# Antibody recognition of a strand-rich surface on the protease Prp

The antibody Fv in this study covered a surface built mostly of β-strands on Prp, a ribosomal processing cysteine protease from Erysipelotrichaceae. The surface offered aromatic rings for packing, charged side chains for pairing and exposed backbone for hydrogen bonding. All structures and changes in binding described here were computed, and none was checked by experiment.

Target sequence: MIYVYLNQKDRQIGSVKITGHADSTTETLDLVCAEVSAVSVGILNAIDTLCEGSCLIQMESGFVSIEVQSNSDTLQIILKTLVIQLETIINTNKKYIKMIRREV

Starting Fv: VH: EVQLVESGGGLVQPGGSLRLSCAASEITKGPDELRWVRQAPGKGLEWVSDINDSGNGVYADSVKGRFSISRDNSKNTMYLQMSDLRAEDTAVYYCARDNHEEFFGADVWGQGTTVTVSS VL: DIQMTQSPASLSASVGDRVTISCQASQDIDDVLNWYQHKPGRAPKLLIFDDDNLHTGVPSRFSGSGSGTHFTLTISSLQPEDIATYYCLQLYYTPLTFGGGTKVEIK

Co-folded model of the target and the binder:
């Protein structure tokens, strides 16, 4: 099971954490893990390129953590794009990936 | 296996303060949420507050502004600072851990600590 | 806030009976719903996570099902040790909300 943990305040993203996308013995879960990994890496590269130094980033096998340190409108657009992409994956893979939402 | 032990409950006057503690037997690996849930006499379970591994707390509307959740990862301990206590805060308070690893749903609970707010 | 309407509030059944408890969410919660068993003087116990996943060590007579806004906990053959109050909890969005509970007794 892949979990996406979204922490928000006033519709602004404070953090995104993703777990469980490295463990798979099932072909379908392998595909979902690959989709989540591709989207996550792409967004991390976008943050590094367009908003360098804005986030505390941790990345390990099956774990990604993005914590906002210096917010901007550009960063929020990038993070909202990540959330929309993850929601797109969730809508067709509800058995394998879930989003957990926390509003301050 | 992880064990959680609450402490700090007791009898307090309305408007008073208490600090609850929840000590964990082991360091949590990976992301988690620590949770306070309460049960008033004759009532069901009610969520009070969560705190994530980054220290971000969220609260039920009934306690927001009066309660403050915190954690000290060096001591494997979570706290609930309760202020401006009211009669409706009388309950057994449980702490729980929600481990956010790929084996999600392994929920660990303490046995509870009793808070009584009496005028 | 997401409201969880749990029914019935209480029930009484015989040993061996099939028991069904329901929770209705006020909006789609993406099946992010757990079931707990709570016995007086004890800590609550996780039975079912994410709608239909049986937690380790829970007897197979317990099962969860449902989707979207309507969820059920089923006990296929009620046993004396199943006397408890049962709660659903949605963990999808803040604030986290429990159902009102279902007290299960033996006739």
């Amino acid at each position: 099971m892949i979990y996406v943990y979204l922490n928000q305040k006033d519709r602004q993203i404070g953090s995104v954490k993703i777990t469980g996308h490295a463990d798979s013995t099932t072909e379908t879960l392998d595909l979902v893990c690959a989709e989540v990994s591709a989207v996550s890496v792409g967004i991390l590269n976008a943050i590094d390129t367009l908003c360098e130094g804005s986030c505390l980033i941790q990345m390990e096998s099956g774990f990604v953590s993005i914590e906002v340190q210096s917010n901007s409108d550009t960063l929020q657009i990038i993070l909202k794009t990540l959330v929309i992409q993850l929601e797109t994956i969730i809508n067709t893979n509800k058995k394998y990936i879930k989003m957990i939402r926390r509003e301050v | 296996e992880v064990q959680l032990v609450e402490s700090g409950g007791g009898l307090v006057q309305p408007g008073g303060s208490l600090r609850l503690s929840c000590a964990a037997s082991e360091i949590t690996k990976g992301p988690d949420e620590l949770r306070w849930v309460r049960q008033a006499p004759g009532k069901g379970l009610e969520w009070v507050s969560d705190i994530n591994d980054s220290g971000n707390g969220v609260y039920a509307d009934s306690v927001k502004g009066r309660f403050s959740i915190s954690r000290d990862n060096s001591k494997n301990t979570m706290y609930l600072q309760m202020s401006d206590l009211r009669a409706e805060d009388t309950a057994v308070y449980y702490c729980a851990r929600d481990n956010h690893e790929e084996f999600f749903g392994a929920d660990v609970w303490g046995q509870g600590t009793t808070v009584t707010v009496s005028s | 806030d997401i409201q969880m309407t749990q029914s019935p509030a209480s029930l009484s059944a015989s040993v061996g009976d099939r028991v069904t408890i329901s929770c209705q969410a006020s909006q789609d919660i993406d099946d992010v719903l757990n079931w707990y068993q709570h016995k007086p003087g004890r800590a609550p116990k996780l039975l079912i996570f994410d709608d239909d996943n049986l937690h380790t060590g829970v007897p197979s007579r317990f099962s969860g099902s449902g989707s979207g806004t309507h969820f059920t906990l089923t006990i296929s053959s009620l046993q004396p040790e199943d006397i408890a109050t049962y709660y659903c909890l949605q963990l999808y969005y803040t604030p986290l909300t429990f159902g009102g509970g279902t007290k299960v007794e033996i006739k």

Residues are numbered sequentially along each chain, without an antibody numbering scheme. Antibody residues carry the label VH or VL, and unlabelled residues belong to Prp.

In the starting model, VH formed salt bridges with Lys17 and Arg102 and packed against Tyr3, Tyr5, Thr19 and Phe63. VL lay along the strand running from Lys98 to Glu103 and also reached Tyr3. Each design was compared with its parent, the best design up to that point.

## 1. VH G57A

VH G57A was predicted to help binding, and it was carried forward. This CDR-H2 position only grazed Val104, whether as glycine or alanine. Elsewhere, VL Asp30 lost a salt bridge with Lys94 and VL Tyr92 stopped packing on Arg101, so the contacts did not explain the gain. Alanine restricts the backbone more than glycine does and may have steadied the loop.

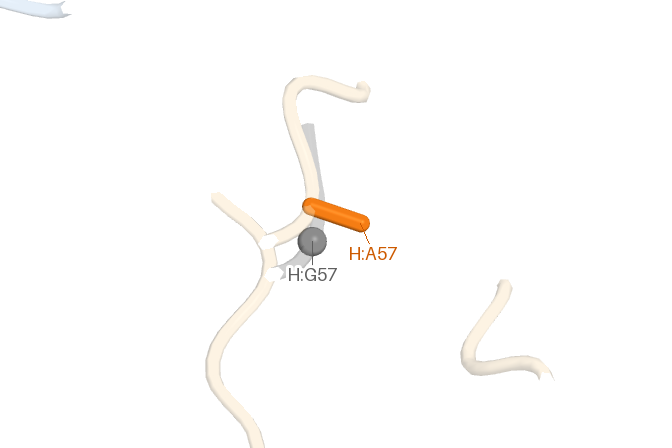
VH G57A is shown with the old side chain in gray and the new in orange; target residues are blue in the close-ups, though none is near enough to appear here. Here and below, any dashes link polar atoms that lie close in one sampled model; the discussion ignores those that don't recur across predictions.

## 2. VH F103Q

After VH F103Q, the predicted affinity was about the same, and the parent was retained. VH Phe103, in CDR-H3, had packed against Met1, whereas glutamine found no lasting partner. The ring's contact with the end of the target chain apparently contributed little.

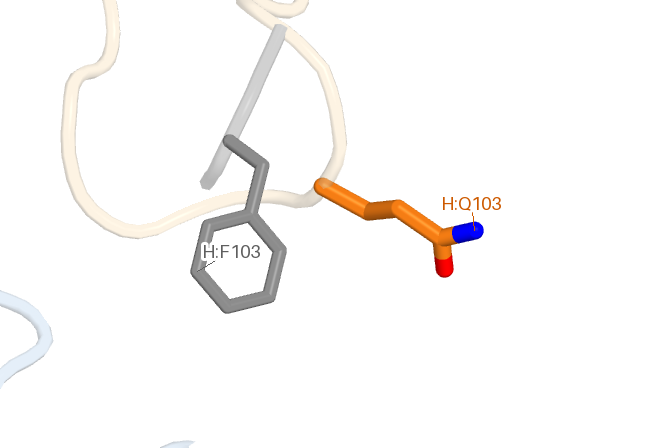
VH F103Q is shown with the old binder laid onto the new pose and no target residue close enough to draw.

## 3. VH H100L and VL Y93Q

The next design combined VH H100L with VL Y93Q. Its predicted affinity improved, and it became the parent. In CDR-H3, leucine preserved both of the histidine's contacts, packing on Tyr5 and a backbone hydrogen bond to Thr19. In CDR-L3, glutamine only brushed Arg101 and Arg102, where tyrosine had packed on Arg101.

CDR-H2 also engaged more closely: VH Ser54 packed on Glu67, and VH Asn56 packed on Asn7 and hydrogen-bonded to Ser15. The gain may have come from this broader fit, and it could not be assigned to either substitution.

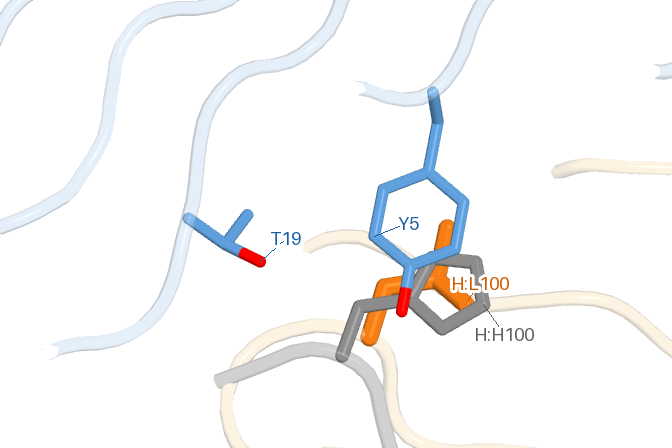
VH H100L is shown beside target Tyr5 and Thr19.

## 4. VL L91D and VL Y92W

Together, VL L91D and Y92W appeared in the calculation to hurt binding severely, and neither was kept. In the parent, these CDR-L3 residues had made backbone hydrogen bonds, VL Leu91 to Arg102 and VL Tyr92 to Arg101. The variant could not be placed reliably on the target. Backbone pairing demands precise geometry, which a new charge or a larger ring may have disturbed.

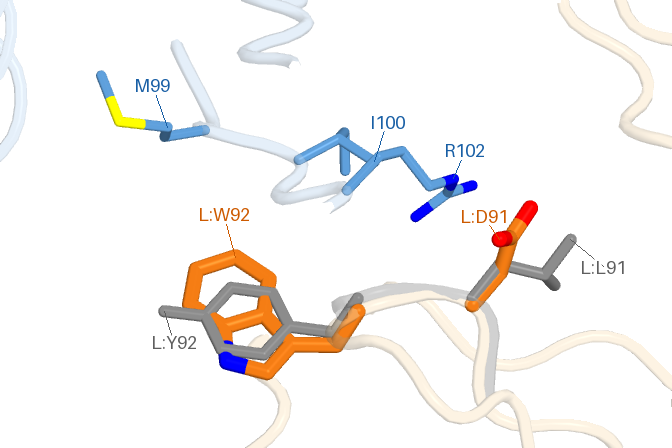
VL L91D and Y92W are laid onto the earlier pose, near target Met99, Ile100 and Arg102.

## 5. VL D50H and VL L96P

After VL D50H and L96P, the predicted affinity was far lower, and the parent stood. VL Asp50, in CDR-L2, had packed on and hydrogen-bonded to Tyr3 while forming a salt bridge with Lys98. VL Leu96 had scarcely reached Arg102. No dependable binding mode emerged for the variant. Histidine removed the charge that complemented Lys98, and proline could have distorted CDR-L3, so either might have been responsible.

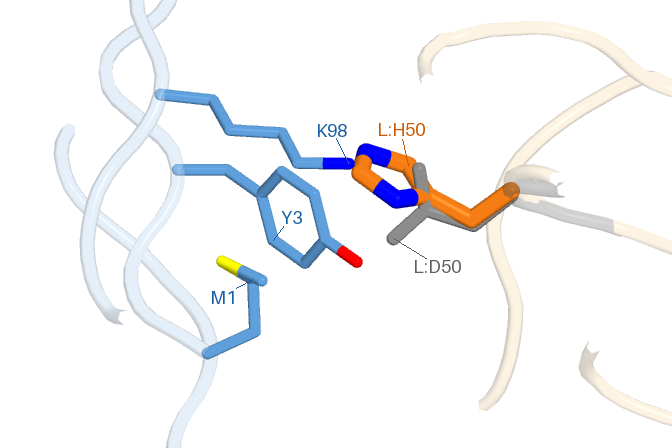
VL D50H is laid onto the earlier pose, with target Met1, Tyr3 and Lys98.

## 6. VH E33I and VH F103D

This design paired VH E33I with F103D. Predicted affinity worsened sharply, and both were discarded. VH Glu33, in CDR-H1, had formed a salt bridge with Arg102, which isoleucine cannot do, while VH Phe103 had no stable contact in this parent. The variant's position on Prp was uncertain. The earlier tolerance of glutamine at VH 103 pointed to the lost salt bridge, although aspartate could have carried its own cost.

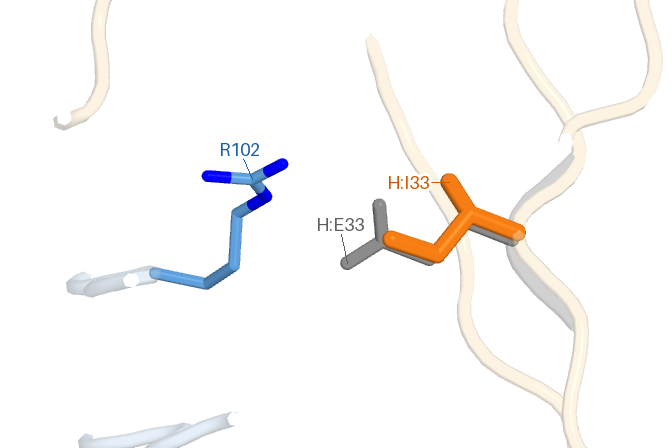
VH E33I is laid onto the earlier pose, beside target Arg102.

## 7. VH V58A and VH F104P

VH V58A with F104P was computed to favor binding, and both passed into the new parent. In CDR-H2, VH Val58 had packed on Arg102 and Val104, whereas alanine merely skimmed Glu103. In CDR-H3, VH Phe104 had by then no persistent contact, but proline packed against Tyr3 and Ile100. VL Gln93 also settled onto Arg101.

Proline's compact ring suits aromatic and aliphatic neighbors and stiffens a loop. That was a plausible source of the gain, though the substitutions were not tested separately.

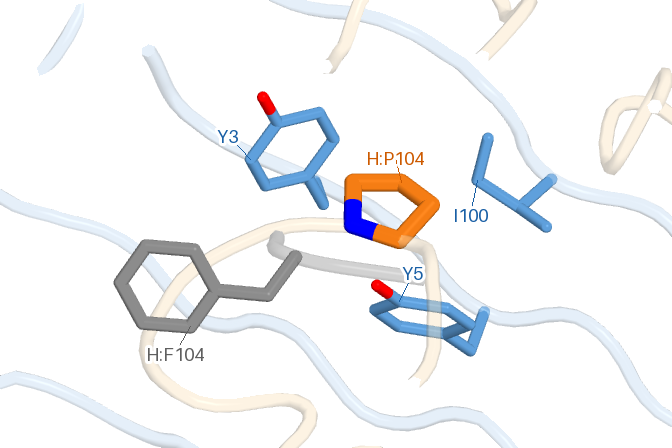
VH F104P is shown with target Tyr3, Tyr5 and Ile100, the old binder laid onto the new pose.

## 8. VH N52D and VL V32L

After VH N52D and VL V32L, the predicted affinity was higher, and both were adopted. VH Asn52, in CDR-H2, had sat at the fringe of Asn7, Ser15 and Lys17. Aspartate formed a salt bridge with Lys17, despite lying near the like-charged Glu67. In CDR-L1, the longer leucine kept valine's packing on Ile100 and extended it to Lys98.

VH Asn56 exchanged its hydrogen bond to Ser15 for one to Glu67 and a backbone bond to Arg102, and VH Leu100 added a backbone bond to Tyr5. VH Arg35 was no longer close to the like-charged Arg102, while VL Asp50 lost its salt bridge with Lys98. Better charge pairing and fuller packing may both have contributed.

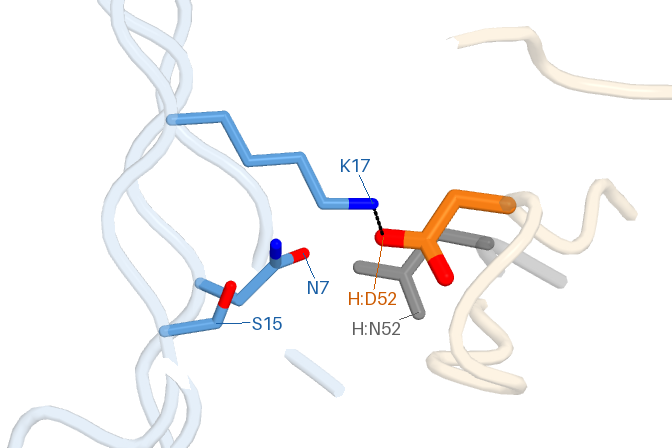
VH N52D is shown with target Asn7, Ser15 and Lys17.

## 9. VH S54N and VL L32F

VH S54N was combined with VL L32F. Predicted affinity fell steeply, and the parent was kept. Asparagine still packed on Glu67 but lost the hydrogen bonds that serine had made to Lys17 and Glu67. Phenylalanine added Tyr3 and Met99 to leucine's partners, Lys98 and Ile100.

Meanwhile, VH Arg35 again approached Arg102, VH Glu33 lost its packing on that arginine, and VH Asn56 lost contacts with Asn7 and Arg102. One or both larger side chains may have displaced VH, outweighing the ring's wider reach.

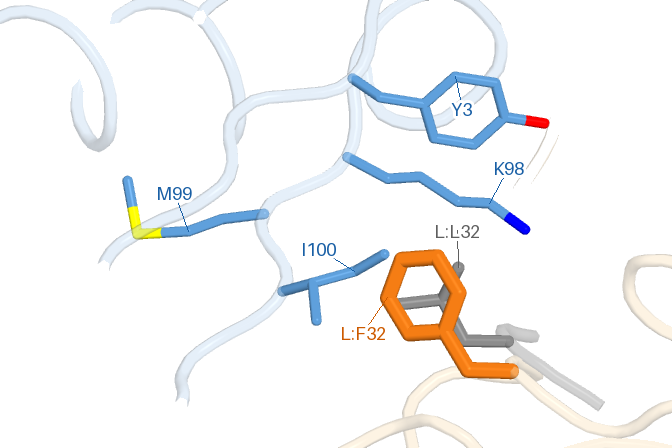
VL L32F is shown with target Tyr3, Lys98, Met99 and Ile100.

## 10. VH D50K and VH L100G

Modelling suggested that VH D50K with L100G hurt binding greatly, and neither was retained. VH Asp50, in CDR-H2, had formed a salt bridge with Arg102, and VH Leu100 had packed on Tyr5 and made backbone bonds to Tyr5 and Thr19. The variant gave no trustworthy arrangement. Lysine would be expected to repel the arginine, and glycine left no side chain to pack on the tyrosine, so both were plausible causes.

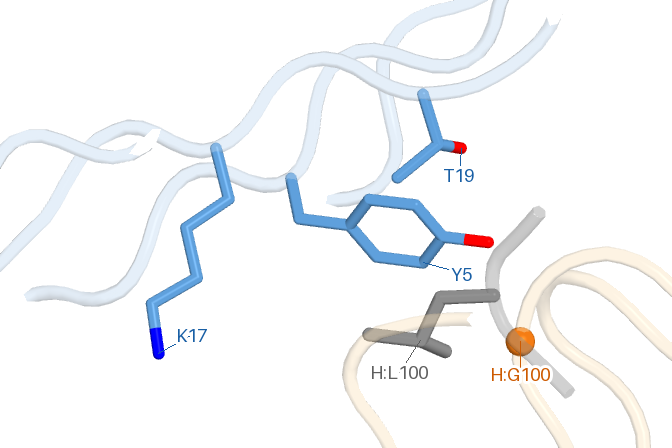
VH L100G is shown with target Tyr5, Lys17 and Thr19.

## 11. VH D50W

After VH D50W alone, the predicted affinity was lower, and the aspartate stayed. Tryptophan packed on Arg102 and Val104 but gave up the salt bridge. VH Ser54 lost its hydrogen bond to Lys17, and VH Glu33 and Asn56 lost packing contacts. New polar contacts from VH Asp52, VL Asp50 and VL Tyr92 evidently did not compensate. This single substitution suggested that Arg102 was better served by a small acidic partner than by a large ring.

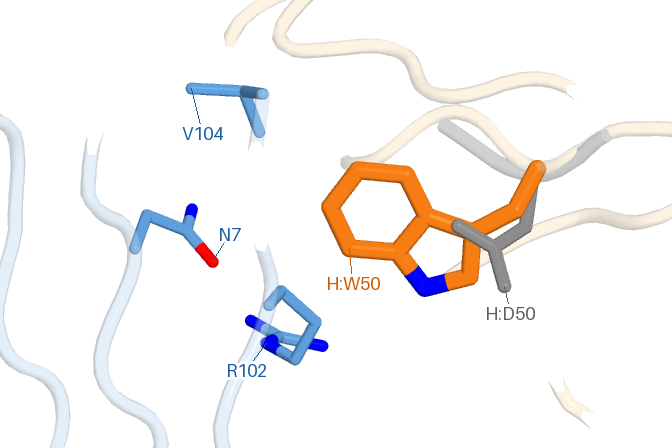
VH D50W is shown with target Asn7, Arg102 and Val104.

## 12. VH D50G and VH E101P

This design carried VH D50G and E101P. Its predicted affinity was much worse, and it was set aside. Glycine replaced the salt bridge to Arg102 with no steady contact, and proline in CDR-H3 only grazed Thr19, on which glutamate had packed. VH Glu33 lost its packing on Arg102 and VH Asn56 its backbone bond there, although VL Tyr92 gained a hydrogen bond to Arg101. The result again suggested a need for acid at VH 50, though proline may have added to the loss.

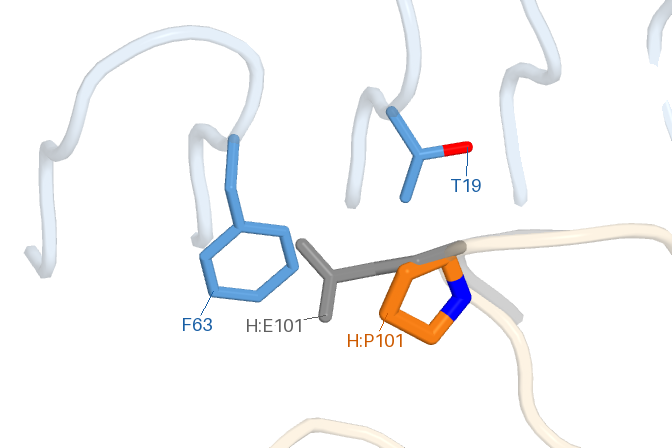
VH E101P is shown with target Thr19 and Phe63.

## 13. VH D53Y and VH L100Y

VH D53Y with L100Y seemed, by prediction, to weaken binding, and the parent remained. VH Asp53 had formed a salt bridge with Lys17, whereas tyrosine found no stable partner. VH Tyr100 kept the packing on Tyr5 and the backbone bond to Thr19 but lost the backbone bond to Tyr5. VH Glu101 also stopped packing on Thr19. The missing salt bridge was a likely cause, but it was not isolated.

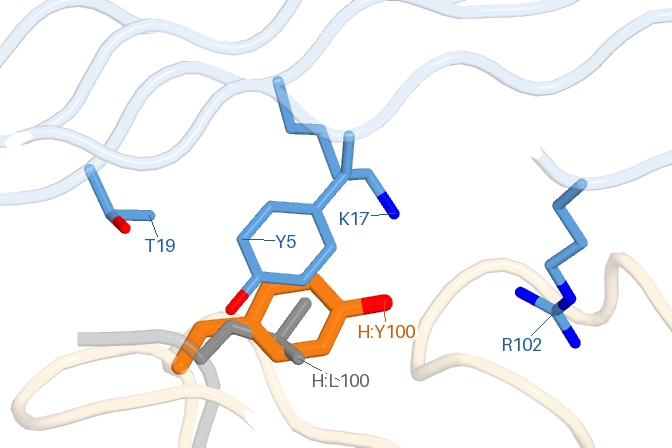
VH L100Y is shown with target Tyr5, Lys17, Thr19 and Arg102.

## 14. VH L100Q

After VH L100Q, the predicted affinity was essentially unchanged, and leucine was kept. Glutamine preserved the packing on Tyr5 and the backbone bond to Thr19, lost the backbone bond to Tyr5 and added a hydrogen bond to Lys17. VH Ser54 lost its own bond to that lysine, and VH Glu101 left Thr19, while VH Pro31 gained packing on Lys17 and VH Asp52 a bond to Asn7. These exchanges apparently balanced, suggesting that the position did not require a hydrophobic side chain.

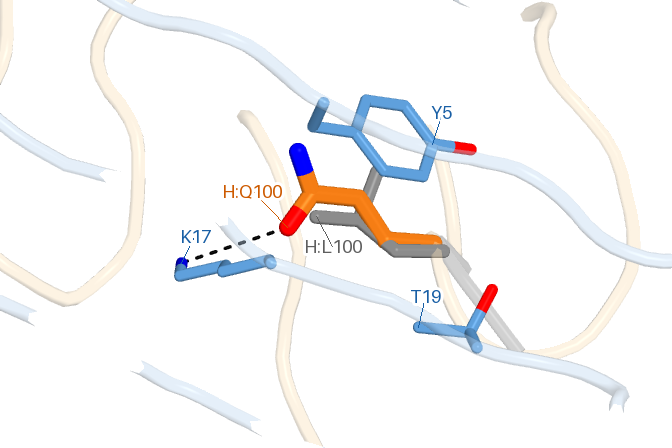
VH L100Q is shown with target Tyr5, Lys17 and Thr19.

## 15. VL D30E and VL Q93E

VL D30E was paired with Q93E. Predicted affinity was roughly maintained, and neither was carried forward. In CDR-L1, the longer VL Glu30 kept the backbone bond to Lys98 and reached Arg101 to form a salt bridge. VL Glu93 packed on Arg101 as glutamine had, while VH Glu101 lost its packing on Thr19. The new ion pair brought no evident benefit, perhaps because pairing barely repaid the cost of shedding water.

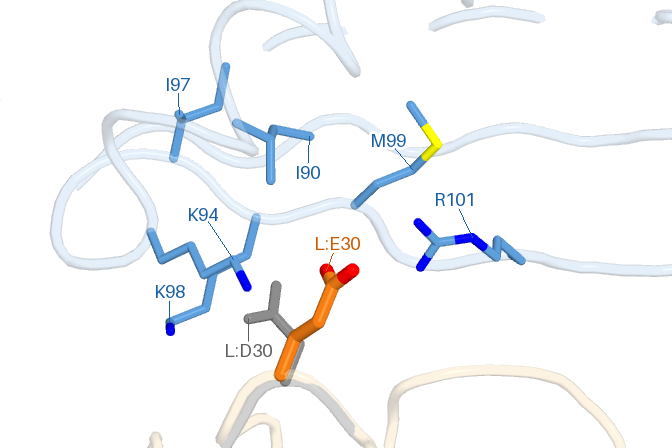
VL D30E is shown with target Ile90, Lys94, Ile97, Lys98, Met99 and Arg101.

## The resulting Fv

The best design came from step 8 and carried VH N52D, G57A, V58A, H100L and F104P with VL V32L and Y93Q. It was predicted to bind far better than the starting Fv, and its interface was modelled with confidence.

Final Fv: VH: EVQLVESGGGLVQPGGSLRLSCAASEITKGPDELRWVRQAPGKGLEWVSDIDDSGNAAYADSVKGRFSISRDNSKNTMYLQMSDLRAEDTAVYYCARDNLEEFPGADVWGQGTTVTVSS VL: DIQMTQSPASLSASVGDRVTISCQASQDIDDLLNWYQHKPGRAPKLLIFDDDNLHTGVPSRFSGSGSGTHFTLTISSLQPEDIATYYCLQLYQTPLTFGGGTKVEIK

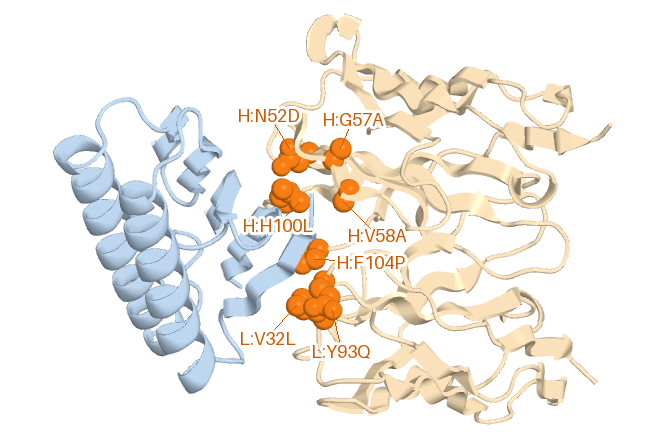
The whole final complex is shown with the target in pale blue, the binder in pale orange and the side chains that differ from the start as orange spheres.

## What this surface asks of a binder

The predictions favored acidic partners for two basic residues: VH Glu33 and Asp50 for Arg102, and VH Asp52 and Asp53 for Lys17, with the small VH Ser54 bridging Lys17 and Glu67. They also favored moderate-sized packing groups, namely VH Pro104 against Tyr3 and Ile100, VL Leu32 against Lys98 and Ile100, and leucine or glutamine at VH 100 against Tyr5. Alanine was preferred to glycine at VH 57. The best model retained the hydrogen bond from VL Asp50 to Tyr3 and the backbone pairing of VL Tyr92 and Thr94 with Arg101.

The computed results argued against removing the acids that faced Arg102 or Lys17, introducing large rings at VH 50 or VL 32, and disturbing CDR-L3 where it met the target strand. Extra negative charge near Arg101 offered no predicted advantage. Most of these preferences rested on paired substitutions, and the most direct evidence for a specific contact was that for aspartate at VH 50.